# Mutations in a minibinder against a CENP-V/GFA domain protein

The target was a CENP-V/GFA domain-containing protein from Neisseriales.

Target sequence: MEQVLHGHCLCGAVQYQCQGHPLGVSYCYCKTCQLAAGAPVYLGALFARHAVSWQGRTTAYRSSPLGLRHFCPVCGSTLFYECTDGSQRLEITVATLEQPERLPPDCHEWTDSAIPWFHLDDALPRYPQGGPD

Starting binder: GHGNHSVDYTAKQLRIMIEIVRELLASENAGPFEAALEAILDALQRVLGDPSDENYDGLDQASRDNQEIMGHIQHLNRRRMRQ

All structures and effects on binding were computational predictions, not measurements.

## Gln74Leu

Gln74, in binder helix 4, hydrogen-bonded to target Gln129 and the Gly130 backbone. Its mutation to leucine was predicted to be neutral, so the starting design remained the reference, the best design so far. Leucine only grazed Gln129, and binder His72 stopped packing against target Tyr81, suggesting that the lost contacts contributed little.

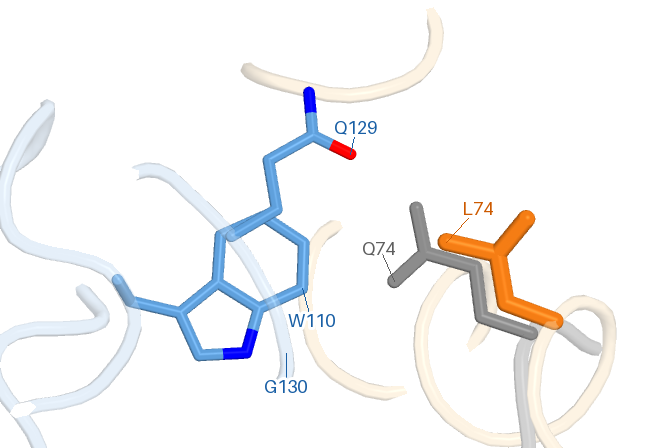
Gln74Leu, with the old side chain gray, the new one orange, and target Trp110, Gln129 and Gly130 blue. Here and below, any dashes link polar atoms that lie close in one sampled model; the discussion ignores those that don't recur across predictions.

## Asp60Leu/Gln67Trp

Asp60 in helix 3 brushed target Gln129, while Gln67 in helix 4 lay against target Cys30 and Trp110 and hydrogen-bonded to Ser113 and the Lys31 backbone. The candidate was predicted to bind far worse. Tryptophan still packed there but made neither bond, and binder Ser6 and Met70 lost contacts. Its bulk may have disturbed the site, although Asp60Leu could also have contributed.

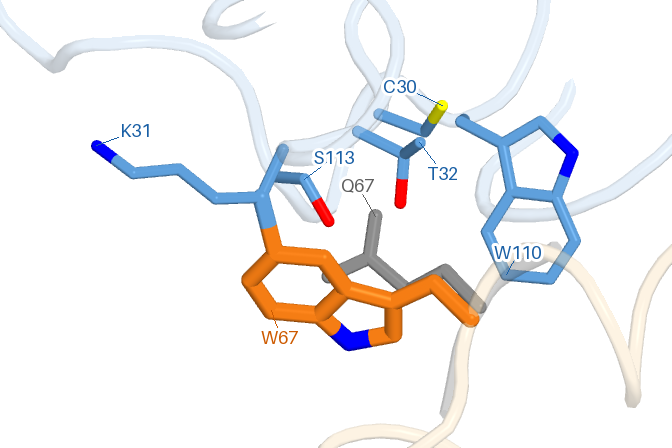
Gln67Trp beside target Cys30, Lys31, Trp110 and Ser113.

## Phe33Ala/His72Phe

Phe33, in a binder loop, covered target Arg62 through Pro65. His72 in helix 4 hydrogen-bonded to target Ser64 and Tyr81 and leaned on Leu66 and Tyr81. The pair severely underperformed in silico. The binder could not be placed reliably, perhaps because it lacked the loop's aromatic surface, histidine's polar atoms, or both.

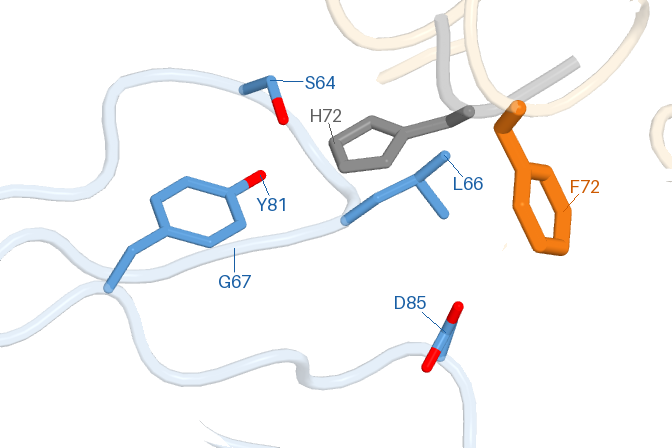
His72Phe with target Ser64, Leu66 and Tyr81.

## Phe33Leu/Arg82Lys

This candidate changed Phe33, over target Arg62 through Pro65, and Arg82 in helix 4, salt-bridged to target Asp133. The combination was computed to be strongly unfavorable. Leucine reached only Ser64 and Pro65, lysine made no lasting contact, and binder His72 traded its bond to target Ser64 for one to Asp85. Preserving hydrophobicity and charge was apparently insufficient without the original shapes.

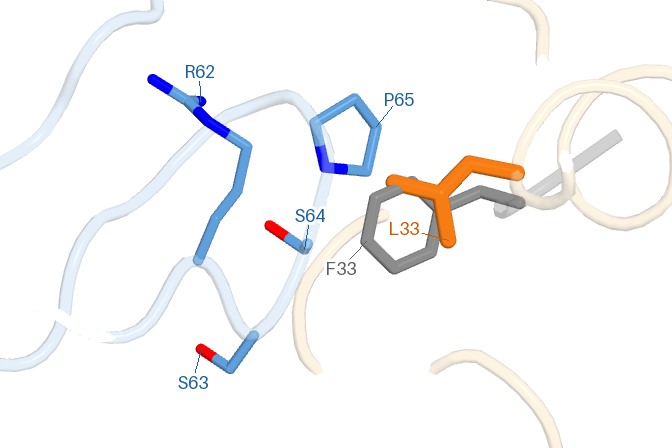
Phe33Leu against target Arg62, Ser63, Ser64 and Pro65.

## Glu68Thr

Glu68 in helix 4 hydrogen-bonded to target Ser63, Ser64 and Tyr81 and formed a salt bridge with Arg69. Threonine was predicted to be highly deleterious. No dependable binding mode emerged, probably because a short, uncharged side chain could not sustain this network.

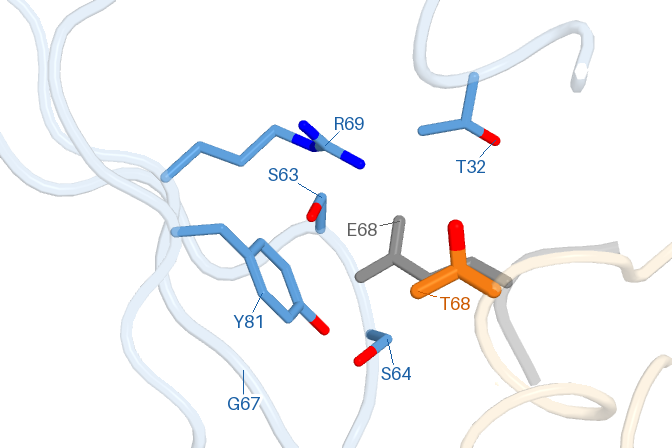
Glu68Thr among target Ser63, Ser64, Arg69 and Tyr81.

## Glu68Thr/His72Leu

Binder Glu68 and His72, both hydrogen-bonded to target Ser64 and Tyr81, were replaced together. Predicted binding was far worse than for the reference. The binder's position was uncertain, and since Glu68Thr alone had done the same, leucine's effect could not be separated.

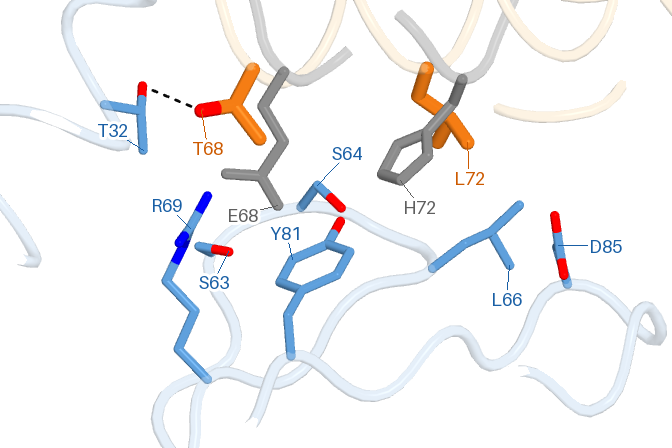
Glu68Thr/His72Leu near target Ser64, Leu66, Arg69 and Tyr81.

## Ile69Arg/Arg79Trp

In helix 4, Ile69 rested on target Pro65, and Arg79 skimmed target Asp85, Ser87 and Asp133. In silico, the candidate underperformed by a wide margin. Its contacts were unresolved, but forcing a charge against proline or removing one near the aspartates could each have been costly.

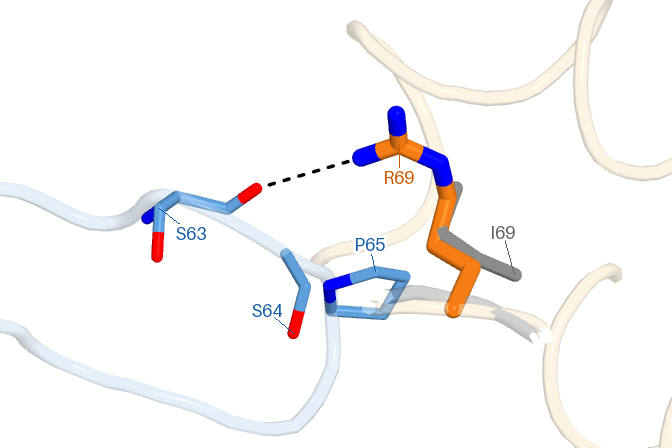
Ile69Arg beside target Ser63, Ser64 and Pro65.

## Phe33Asp/His72Arg

Charged residues replaced binder Phe33, which lay along target Arg62 through Pro65, and His72, bonded to target Ser64 and Tyr81. The result was computed to be very unfavorable. No trustworthy arrangement was found; aspartate plausibly lacked the ring's packing surface, and arginine may have been too long.

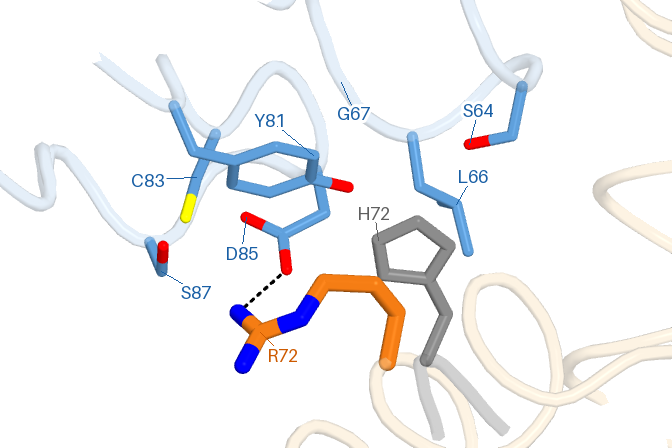
His72Arg with target Ser64, Leu66, Tyr81 and Asp85.

## His75Tyr

His75 in helix 4 contacted target Arg89 and hydrogen-bonded to Asp133. With tyrosine, the candidate was predicted to bind about as well as the reference, which was retained. The new ring touched both residues without the bond, and binder Ser6 gained contact with target Pro128. Packing seemed sufficient here.

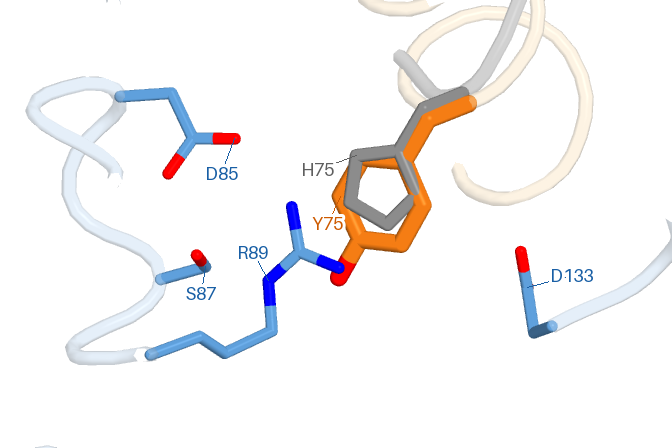
His75Tyr near target Arg89 and Asp133.

## Glu68Arg/Leu76Ile

Binder Glu68 paired with target Arg69, whereas Leu76, further along helix 4, scarcely reached target Leu66 and Asp85. Mutating both was predicted to be severely deleterious. The complex was poorly defined. Charge reversal beside Arg69 was the likelier cause, though it was not tested alone.

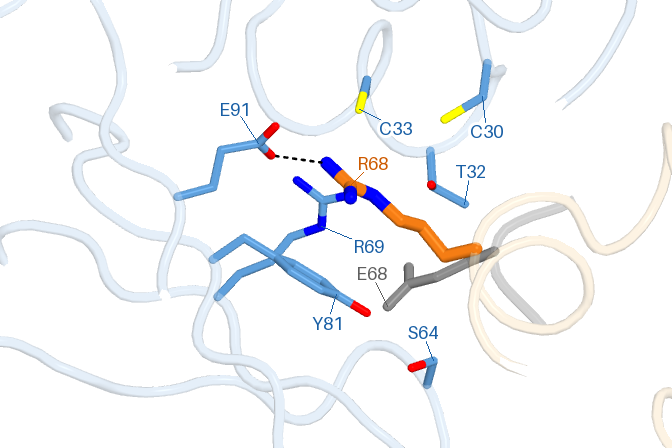
Glu68Arg among target Ser64, Arg69 and Tyr81.

## Phe33Asn/Gln67Phe

Binder Phe33 spanned target Arg62 through Pro65, and binder Gln67 bonded to target Ser113 and the Lys31 backbone. This candidate greatly underperformed in silico. No reliable interface was obtained, possibly reflecting lost aromatic packing at one position and lost hydrogen bonding at the other.

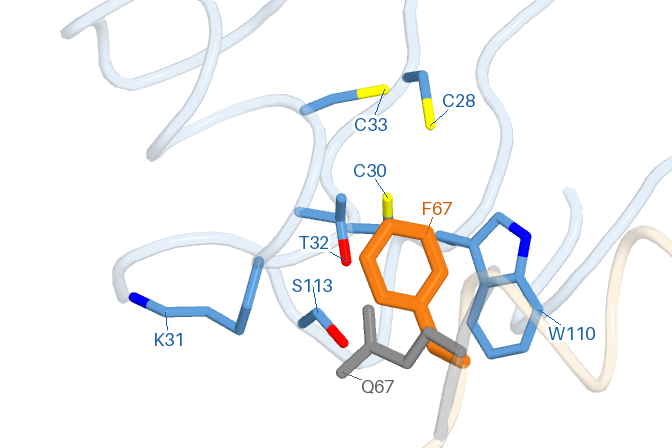
Gln67Phe, laid onto the earlier design's pose, with target Cys30, Lys31, Trp110 and Ser113.

## Gly71Ser/Asn77Leu

Within helix 4, Gly71 lightly touched target Trp110, and Asn77 had no persistent target partner. The pair was computed to be favorable and became the reference. Serine hydrogen-bonded to Trp110, while leucine stayed off the target. The new bond was a plausible cause, but either mutation might also have steadied the helix.

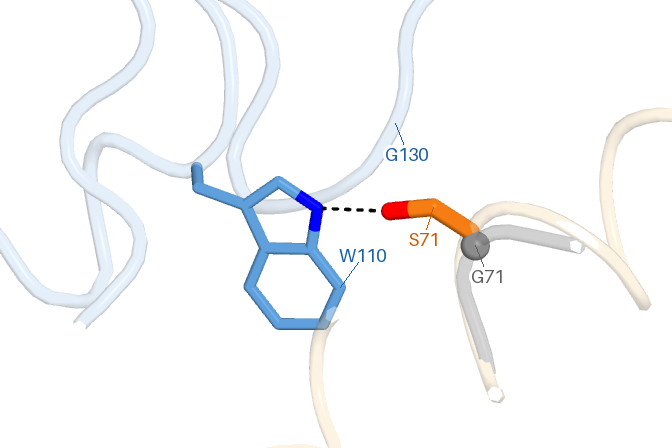
Gly71Ser beside target Trp110 and Gly130.

## Leu24Val/His72Asn

In the new reference, Leu24 of helix 1 and His72 both rested on target Leu66, and His72 also packed against and bonded to target Tyr81. The candidate was predicted to bind better and was carried forward. Valine contacted target Pro65, and asparagine bonded to both Ser64 and Tyr81 while still touching Leu66. Binder Leu37, Gln67 and Leu76 gained packing against target Pro65, Lys31 and Asp85, respectively, so the smaller side chains may together have allowed a closer fit.

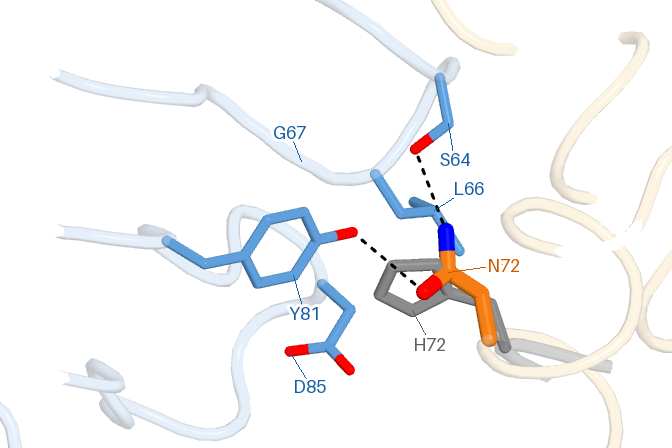
His72Asn with target Ser64, Leu66 and Tyr81.

## Asn29Leu/Gln74Arg

Asn29, in a binder loop, touched target Arg62 and Pro65; binder Gln74 bonded to target Gln129 and Gly130. These mutations were predicted to be deleterious. Leucine preserved the loop contacts, but arginine merely lay against Gly130, and binder Val7 and Gln67 lost some packing. Because Gln74Leu had been neutral, the missing bonds alone seemed an insufficient explanation.

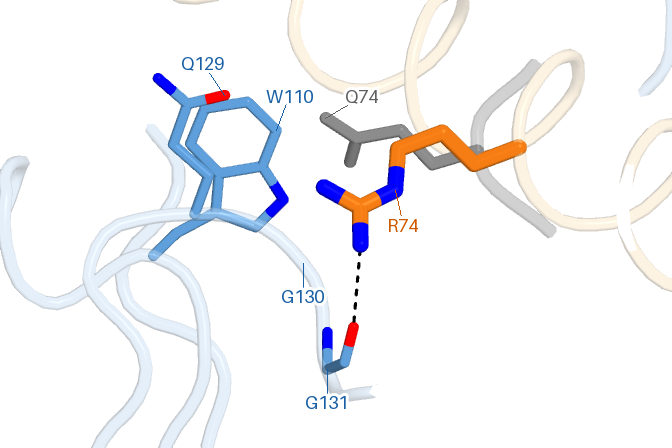
Gln74Arg near target Gln129, Gly130 and Gly131.

## Tyr9Phe

Binder loop residue Tyr9 made only glancing contact with target Gln129. Removing its hydroxyl was computed to be strongly unfavorable. The binder's placement became uncertain, which that faint contact did not explain; the hydroxyl may have supported the binder's own fold.

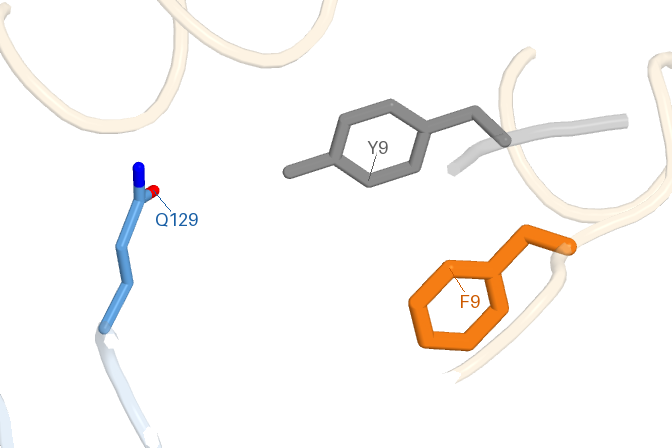
Tyr9Phe, laid onto the earlier design's pose, near target Gln129.

## Asn29Met/Arg78Lys

Binder Asn29 sat against target Arg62 and Pro65. Arg78 in helix 4 contacted target Pro132, bonded to the Gly131 backbone and salt-bridged Asp133. The candidate underperformed the reference in silico. Methionine exchanged Arg62 for target Leu66, while lysine kept the backbone bond but lost the salt bridge. Either change could have been responsible.

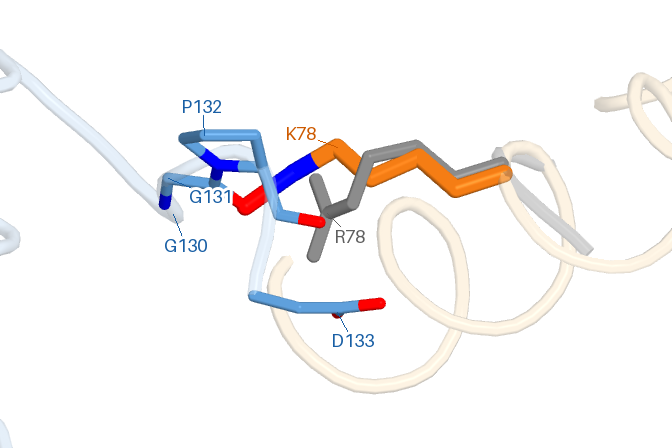
Arg78Lys beside target Gly131, Pro132 and Asp133.

## Gly58Ala

Gly58 in helix 3 had no sustained contact with the target. Alanine was predicted to be beneficial and was kept. It made no steady contact either, but binder His75 gained a bond to target Glu109, Arg78 one to the target Gly130 backbone, and Arg79 a salt bridge with target Asp85. Binder Glu68 lost its bond to target Ser64, and Arg79 its contact with target Ser87. Alanine favors helices more than glycine does, so it may have acted through the fold.

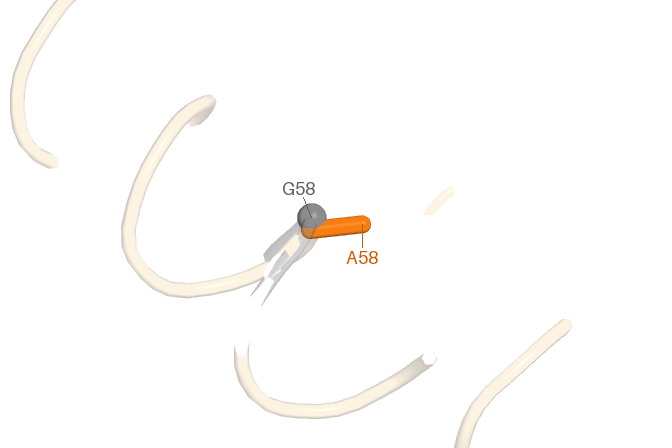
Gly58Ala, with no target residue close enough to be drawn.

## The final design

The best design combined Leu24Val/Gly58Ala/Gly71Ser/His72Asn/Asn77Leu. It was predicted to bind far better than the start, with a confidently modelled interface.

Final binder: GHGNHSVDYTAKQLRIMIEIVREVLASENAGPFEAALEAILDALQRVLGDPSDENYDALDQASRDNQEIMSNIQHLLRRRMRQ

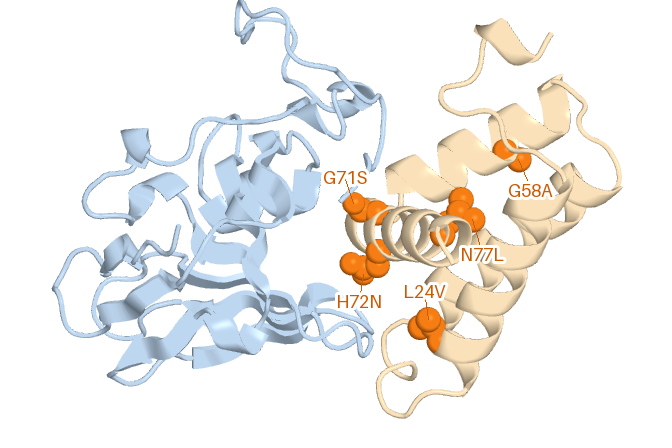
The final complex, with the target pale blue, the binder pale orange and the mutated side chains as orange spheres.

## What the predictions favored

The predictions favored a largely polar binding face on helix 4. The clearest requirement was glutamate at binder position 68, facing target Ser63, Arg69 and Tyr81. Paired mutations, which were less conclusive, supported glutamine at 67, serine at 71 beside target Trp110, compact polar asparagine at 72, and arginine at 78 near the target's C-terminal residues. Around target Pro65 and Leu66, the preferred design offered hydrophobic Val24, Phe33, Leu37 and Ile69. Tyr9 and Ala58 were favored despite little or no direct contact, while position 74 tolerated leucine and 75 tolerated tyrosine.

The predictions argued against replacing binder Glu68 or removing the Tyr9 hydroxyl. Less certainly, they disfavored losing the ring at 33, aromatics at 67, arginine at 69 or 74, hydrophobic residues at 29, and hydrophobic or long charged side chains at 72.